# A nanobody against a bacterial HNH nuclease domain

The surface this nanobody covers, on a bacterial HNH nuclease domain-containing protein, is made of a helix near the N-terminus, short strands and several loops. It mixes charged, polar and aromatic side chains.

Target sequence: MAFSEETIQQVWEKATPVAGNDPAVWRQDQCKAWIGRRFYGNRNSEYGWEIDHIVPVSKGGTDNLSNLRPLQWDNNASRQNDRLVCKITASGTHNTEK

Starting nanobody: QVQLQESGGGLVQAGGSLRLSCAASGSTSGIDVMGWYRQAPGKQRELVAAIDRDGYKLYANSVKGRFTISRDNAANTVYLQMNSLKPEDTAVYYCNVLLYSDRPSGITYWGQGTQVTVSS

Predicted structure:
């Protein structure tokens, strides 16, 4: 399901601000990977990110904001056994594989 | 390449108000975020409020409802209206600007600071 711009913004606001950065532009996901607000849905950027359901829809997860989190796109793709595996994390101003 | 001129600090009694101003000059075309940090003696510098060029605002929890940040993009000037001041607000207040970057942790500039003292 496509998310509204309001939902995308609300999920963005759950990501972690980082001192020295505009929190409207740059934040980190829960794996501490950099994500950029303008790169939502952009898998061609290292800063691209997507909305993840904490409880998957297949297991009854809803689109409530409390069940949504922002993840860098490669972190989003790297779930194993229904748990998040943090593949990507920040190194300086870039992202790197763990 | 960016110079910041702060004004508006001083001594005020608890419950009073002050308005801080910070004007940016020099190479200002790339300024994204303007804001205020403060540092009390023996404490770490903390964010007070920030505003980007589109008007998105962020406040520290300790000042919400009492402080208002605003910005005049044409004048490259940021303002902090401080109402209902408490002795705990006593600190040196620093103006800060952040330039646009296509990467995190872009270039920042700091003012020299202005003292705010709130007496009980």
């Amino acid at each position: 399901m496509a998310f509204s711009e309001e939902t995308i913004q609300q999920v963005w606001e759950k990501a972690t601000p980082v001192a020295g950065n505009d929190p409207a532009v740059w934040r980190q996901d829960q794996c501490k990977a950099w994500i950029g607000r303008r790169f939502y849905g952009n898998r061609n950027s290292e800063y691209g990110w997507e909305i993840d359901h904490i409880v998957p829809v297949s297991k009854g997860g809803t689109d409530n904001l409390s069940n949504l989190r922002p993840l860098q796109w490669d972190n989003n793709a790297s779930r194993q056994n229904d748990r998040l595996v943090c593949k990507i994390t920040a190194s300086g101003t870039h992202n790197t594989e763990k | 390449q960016v110079q910041l001129q702060e004004s508006g600090g001083g001594l005020v009694q608890a419950g009073g108000s002050l308005r801080l101003s910070c004007a940016a000059s020099g190479s200002t075309s790339g300024i994204d975020v303007m804001g205020w940090y403060r540092q009390a003696p023996g404490k770490q510098r903390e964010l007070v409020a920030a505003i980007d060029r589109d008007g998105y605002k962020l406040y520290a929890n300790s000042v919400k409802g009492r402080f208002t940040i605003s910005r005049d993009n044409a004048a490259n000037t940021v303002y902090l209206q401080m109402n209902s001041l408490k002795p705990e607000d006593t600190a040196v207040y620093y103006c800060n600007v952040l330039l646009y970057s296509d990467r995190p942790s872009g270039i920042t500039y700091w003012g020299q600071g202005t003292q705010v003292t709130v007496s009980s």

Every structure and binding outcome here comes from computation, and none is measured in an assay. Numbering is sequential along each chain and follows no antibody scheme. Each candidate is made from the running best and compared with it, and substitutions are always in the binder.

## L to A at position 98

L98 lies in CDR3, and its contacts are unknown because the starting design has no reliable placement on the target. Does alanine leave predicted binding unchanged?

No, predicted binding goes up, and A98 carries forward. It rests against target G20, and its small size probably lets that loop come close.

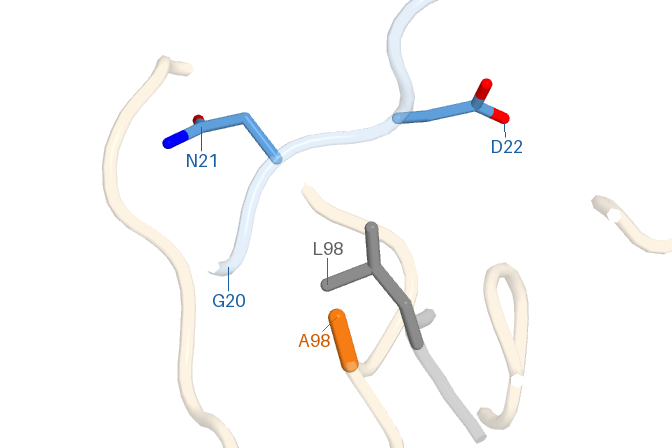
L to A at position 98 beside target G20, N21 and D22, with the old side chain gray, the new one orange and target residues blue. Throughout, dashed lines are the polar contacts of just the one model drawn; the text goes by what most predictions agree on, which may be fewer bonds.

## S to N at position 105

S105, in CDR3, hydrogen-bonds through its backbone to target N21. Does asparagine improve predicted binding?

No, it makes it far worse, and the model cannot place the binder confidently. The contacts do not explain why.

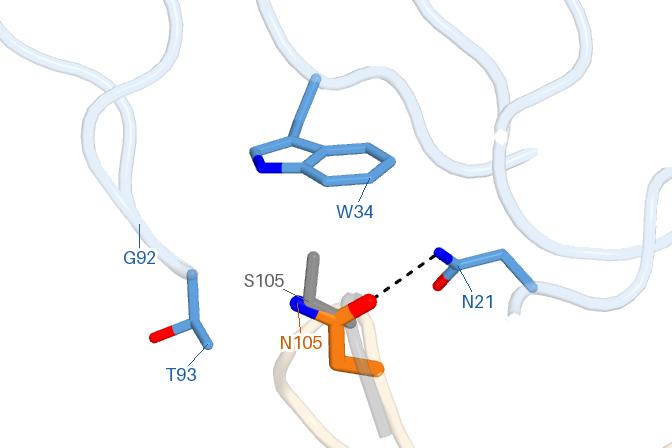
S to N at position 105, with target N21, W34 and T93.

## Y to H at position 56

Y56, in CDR2, hydrogen-bonds to target E13 and R27 and lies against P23 and A24. Would skipping histidine mean missing a better predicted binder?

No, predicted binding declines and the placement becomes uncertain. The shorter ring may not reach tyrosine's partners in this arrangement.

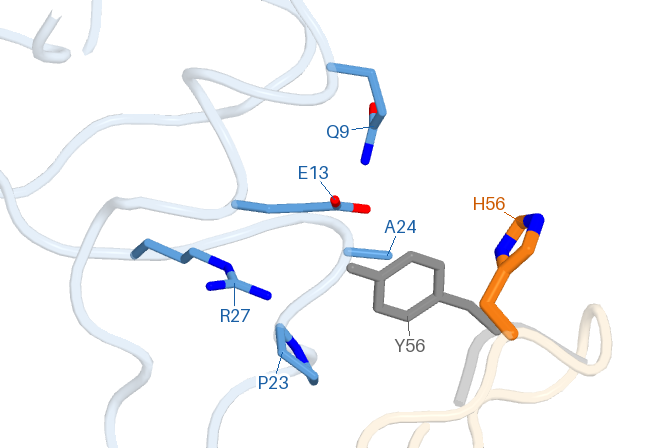
Y to H at position 56, overlaid on the earlier pose near target E13, P23, A24 and R27.

## S to Y at position 105

Tyrosine puts a large ring where S105 makes its backbone bond to target N21. How does its predicted affinity compare with the running best?

It falls short. Y105 keeps that bond and touches target G20, N21 and W34, but the binder sits differently, perhaps to make room for the ring.

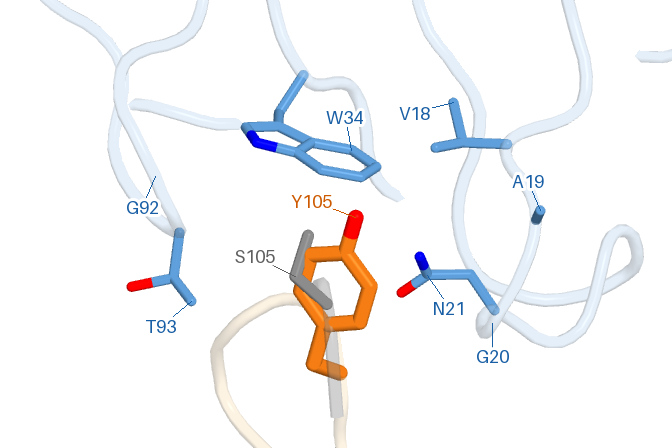
S to Y at position 105, with target G20, N21 and W34.

## D to E at position 102, S to N at 105, T to Q at 108

In CDR3, D102 grazes target W26 and R38, S105 bonds to N21, and T108 rests on G20. Do these substitutions leave predicted binding unchanged?

No, it rises, and all three carry forward. N105 keeps the backbone bond, adds hydrogen bonds to target N21 and the G92 backbone, and meets W34. E102 only brushes target W26, Q108 brushes A19 and G20, and binder P104 leaves target T93. Asparagine fares badly alone, so its effect seems to depend on its neighbours.

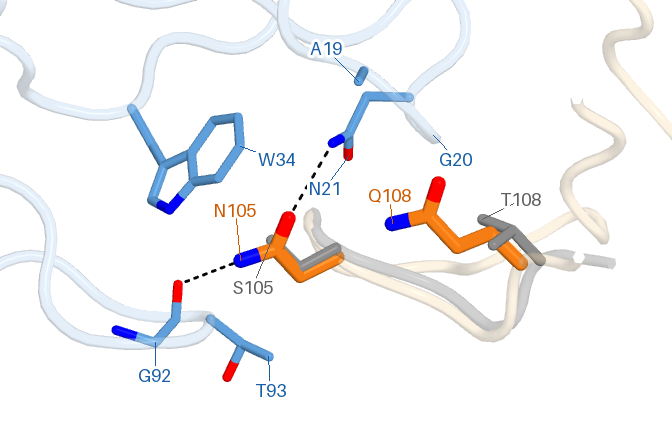
S to N at position 105 and T to Q at 108, with target G20, N21, W34 and G92.

## E to F at position 102

E102 makes only glancing contact with target W26. Does phenylalanine improve predicted binding?

No, it is far worse, with no dependable placement. A rigid aromatic ring may disturb the shape of CDR3.

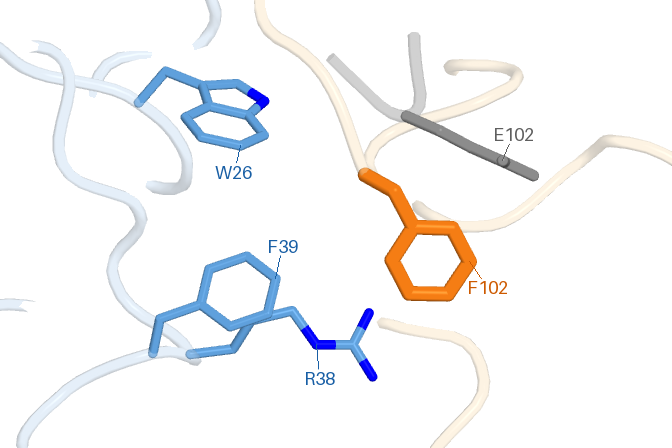
E to F at position 102, with target W26, R38 and F39.

## S to H at position 101

S101, also in CDR3, just brushes target W26. Would passing over histidine cost us a better predicted binder?

No, predicted binding drops sharply and the model finds no convincing pose. There may be little room here for a ring.

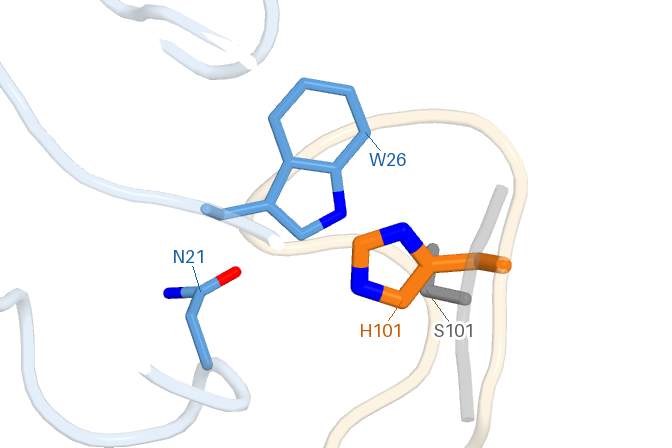
S to H at position 101, with target N21 and W26.

## D to E at position 32, Y to H at 56, I to P at 107

D32, in CDR1, presses against the like-charged target D22. Y56 bonds to target E13 and R27, while I107, in CDR3, has no lasting contact. How does this candidate's predicted affinity compare?

It outperforms the running best, and all three carry forward. The binder shifts: E32 forms a salt bridge with target R38, H56 bonds to E5 and lies against R37, and P107 makes no lasting contact. Binder V33, K57 and L58 gain target V25, Q9 and E13 respectively, while binder Y37 leaves target A19 and binder D52 leaves target D22.

Trading acid-against-acid contacts for a salt bridge plausibly helps, though no single substitution can take the credit. Histidine, unfavorable alone, now has different partners.

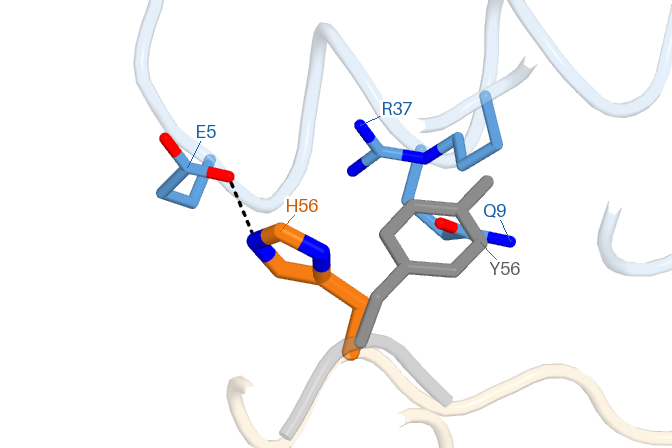
Y to H at position 56, with the old binder overlaid on the new pose near target E5, Q9 and R37.

## V to A at position 33

V33, in CDR1, sits against target A24 and V25. Does alanine leave predicted binding unchanged?

No, it improves, and A33 carries forward. It only skims target D22 and V25, but binder E32 now nestles against target V25 and R38. Trimming one side chain seems to let its neighbour settle closer.

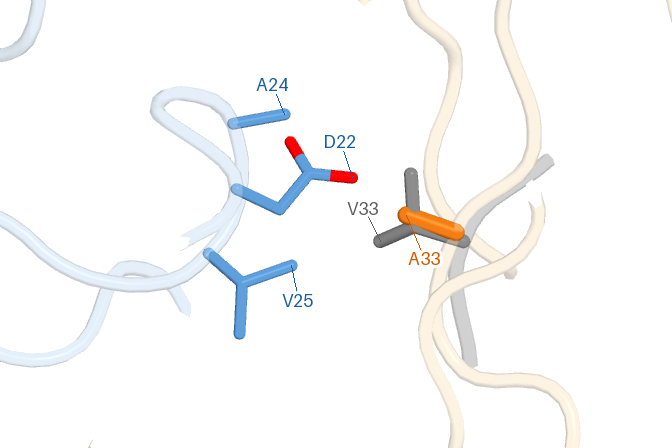
V to A at position 33, with target D22, A24 and V25.

## K to T at position 57, P to F at 104, N to H at 105

K57, in CDR2, bonds through its backbone to target Q9. In CDR3, P104 nestles among target W26, W34, Y47 and T93, and N105 bonds to N21 and touches T93. Do these substitutions improve predicted binding?

No, it is far worse, and no trustworthy pose emerges. Two new rings may crowd this patch, but the effects cannot be separated.

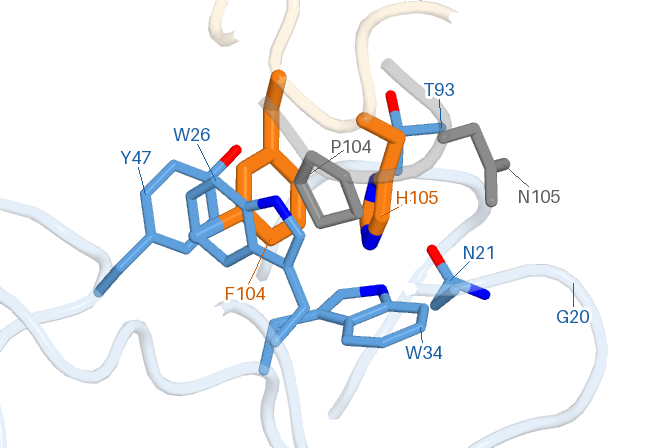
P to F at position 104 and N to H at 105, with target N21, W26, W34, Y47 and T93.

## H to I at position 56, K to Q at 57, L to D at 58

In CDR2, H56 bonds to target E5 and R37, K57 bonds to Q9, and L58 covers E13, P23 and A24. Would omitting this candidate mean missing a better predicted binder?

No, predicted binding falls steeply. I56 loses the hydrogen bonds, while Q57 keeps the backbone bond. D58 gains a salt bridge to target R27 but sits near the like-charged E13, and binder E32 fits less closely against target R38. The new bridge probably cannot repay the repulsion and lost contacts.

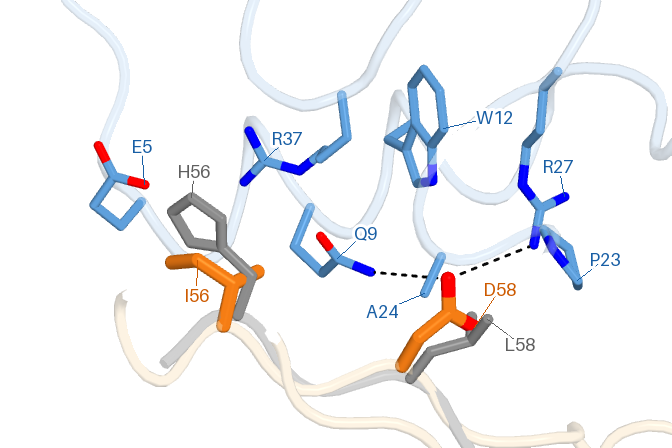
L to D at position 58 and H to I at 56, with target E5, A24, R27 and R37.

## H to Y at position 56, Y to L at 100, N to S at 105

H56 bonds to target E5 and R37, Y100 in CDR3 leans on R38, and N105 engages N21 and T93. How does this candidate's predicted affinity compare?

It falls short. Y56 holds target E5 but loses R37, S105 holds N21 but loses T93, and L100 still meets R38. Binder E32 loosens against target R38. Several small losses may add up.

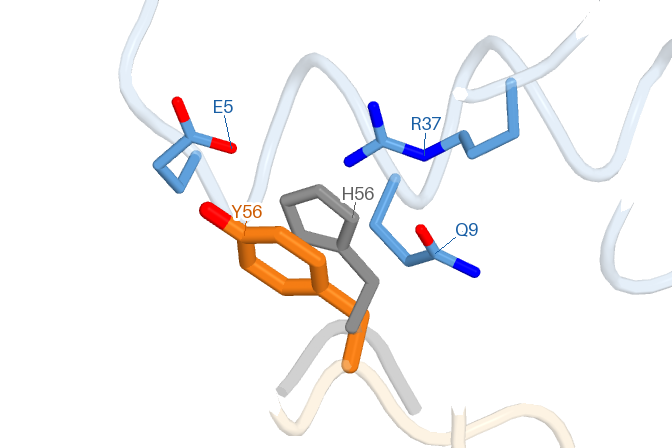
H to Y at position 56, with target E5, Q9 and R37.

## P to I at position 104

P104 sits among target W26, W34, Y47 and T93. Does isoleucine leave predicted binding unchanged?

No, it drops sharply, and the placement becomes unreliable. Isoleucine is hydrophobic too, but lacks the ring that restrains the backbone and may shape this loop.

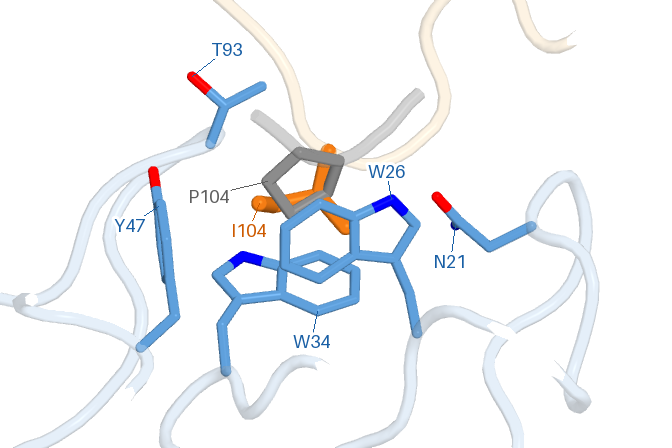
P to I at position 104, with target W26, W34, Y47 and T93.

## Y to R at position 100, R to S at 103, P to V at 104

Y100 leans on target R38, R103 lies along Y47 and bonds to H94, and P104 occupies the aromatic patch. Do these CDR3 substitutions improve predicted binding?

No, it is far worse, and the binder sits differently. R100 only grazes target N44, and S103 touches H94 but loses the hydrogen bond and Y47. V104 keeps proline's partners and adds a backbone bond to target T93. Placing arginine near target R38 may contribute through repulsion.

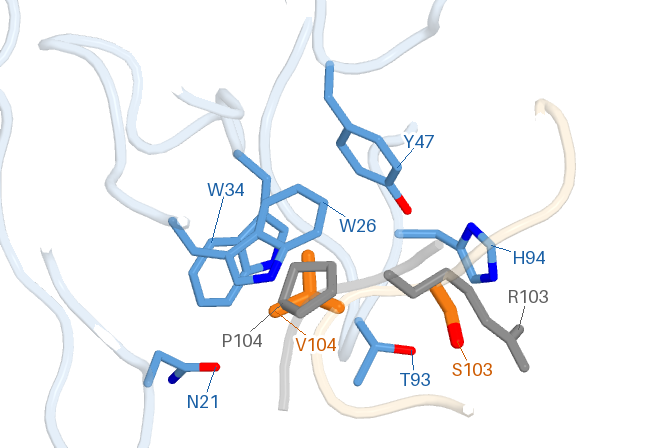
P to V at position 104 and R to S at 103, with target W26, W34, Y47, T93 and H94.

## Y to W at position 100

Y100 rests against target R38. Would leaving out tryptophan mean missing a better predicted binder?

No, it is predicted to bind about the same, so tyrosine stays. W100 reaches target W26 and F39 as well as R38, but binder E32 loses its close fit to R38 and binder S101 its backbone bond there. Gains and losses appear to cancel.

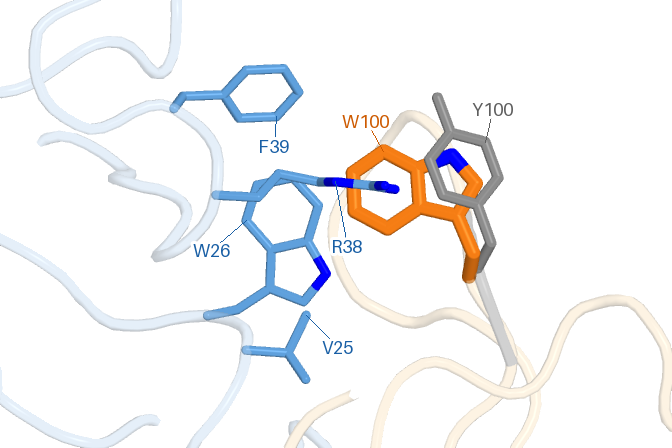
Y to W at position 100, with target W26, R38 and F39.

## E to I at position 102

E102 now skims target W26, R38 and Y47. How does isoleucine compare in predicted affinity?

It matches the running best closely, and glutamate stays. I102 brushes target W26 and Y47, suggesting that charge matters little here.

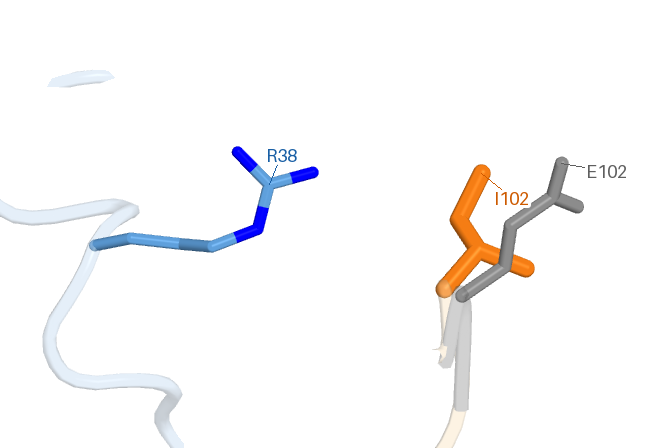
E to I at position 102, with target R38.

## S to G at position 101

S101 bonds through its backbone to target R38. Does glycine leave predicted binding unchanged?

No, it falls steeply. G101 makes no lasting contact, binder E32 loosens against target R38, and binder H56 and K57 lose their bonds to target E5 and Q9. Since histidine also fares badly, serine may suit by being small without glycine's flexibility.

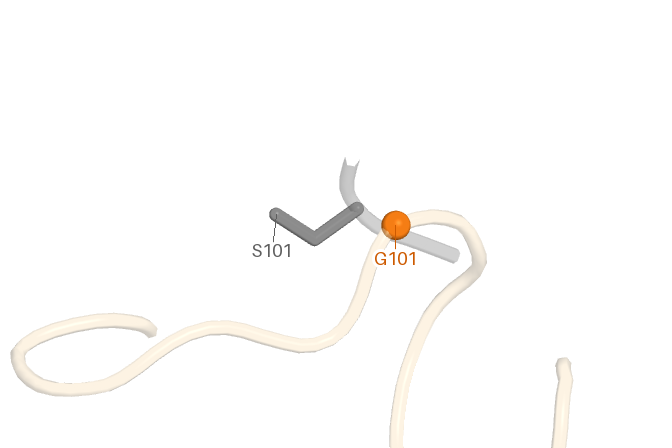
S to G at position 101, with the old binder overlaid on the new pose and no target residue near enough to draw.

## L to I at position 58, Y to L at 100, P to S at 104

L58 covers target E13, P23 and A24, Y100 meets R38, and P104 sits in the aromatic patch. Do these substitutions improve predicted binding?

No, it is far worse, and the model cannot settle on a pose. Losing proline is a likely cause, though the other changes may contribute.

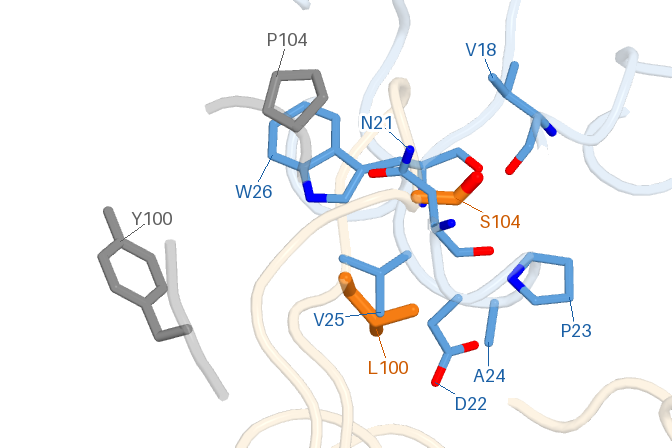
P to S at position 104 and Y to L at 100, overlaid on the earlier pose near target N21, D22, V25 and W26.

## P to M at position 104

Methionine offers a flexible chain where P104 meets target W26, W34, Y47 and T93. Would skipping it cost us a better predicted binder?

No, predicted binding declines sharply. M104 keeps those partners and adds target N21, yet binder S101 and N105 lose their backbone bonds to target R38 and N21. Binder R53 also approaches the like-charged target R38. Proline's value probably lies in positioning its neighbours.

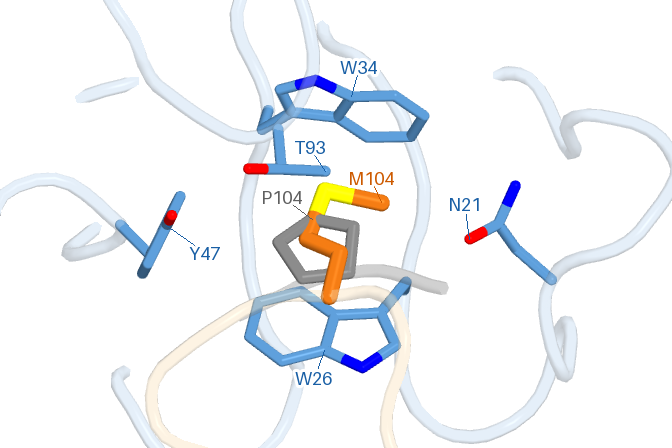
P to M at position 104, with target N21, W26, W34, Y47 and T93.

## What this target wants

The best design overall is the candidate that introduces A33. It carries E32, A33, H56, A98, E102, N105, P107 and Q108, has a confidently modelled interface, and is predicted to bind far better than the start.

Final nanobody: QVQLQESGGGLVQAGGSLRLSCAASGSTSGIEAMGWYRQAPGKQRELVAAIDRDGHKLYANSVKGRFTISRDNAANTVYLQMNSLKPEDTAVYYCNVALYSERPNGPQYWGQGTQVTVSS

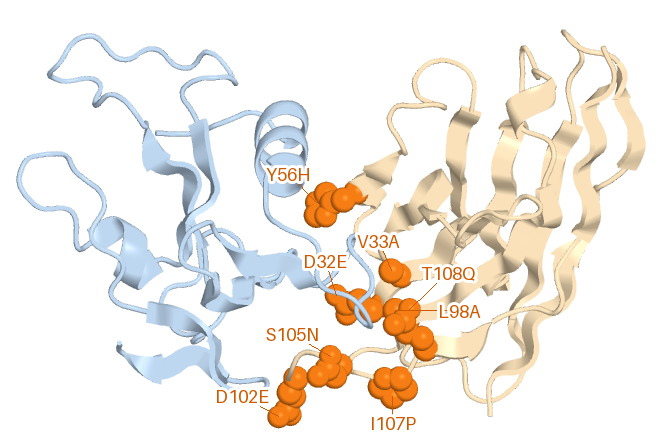
The final complex, with the target pale blue, the binder pale orange and side chains that differ from the start as orange spheres.

In CDR3, the predictions favor proline at 104 against target W26, W34 and Y47, serine at 101 for its backbone bond to R38, and tyrosine or tryptophan at 100 beside R38. Binder R103 reaches target Y47 and H94, while the amides N105 and Q108 bond to target N21 and the G20 backbone. Position 102 accepts glutamate or isoleucine.

Elsewhere they favor small side chains at 33 and 98 near the target's G20 to V25 loop, and an acid at 32 facing target R38. Binder H56 bonds to target E5 and R37, the K57 backbone to Q9, and L58 covers E13, P23 and A24. From the framework, L47 touches target P23 and K64 pairs with target E13. Several of these residues are only tested in combination, or not varied at all, so their individual worth is uncertain.

The predictions argue against replacing P104, putting histidine or glycine at 101 or phenylalanine at 102, and, more tentatively, placing acids beside target D22 or E13. They favor preserving the shape of CDR3 over adding contacts with larger side chains.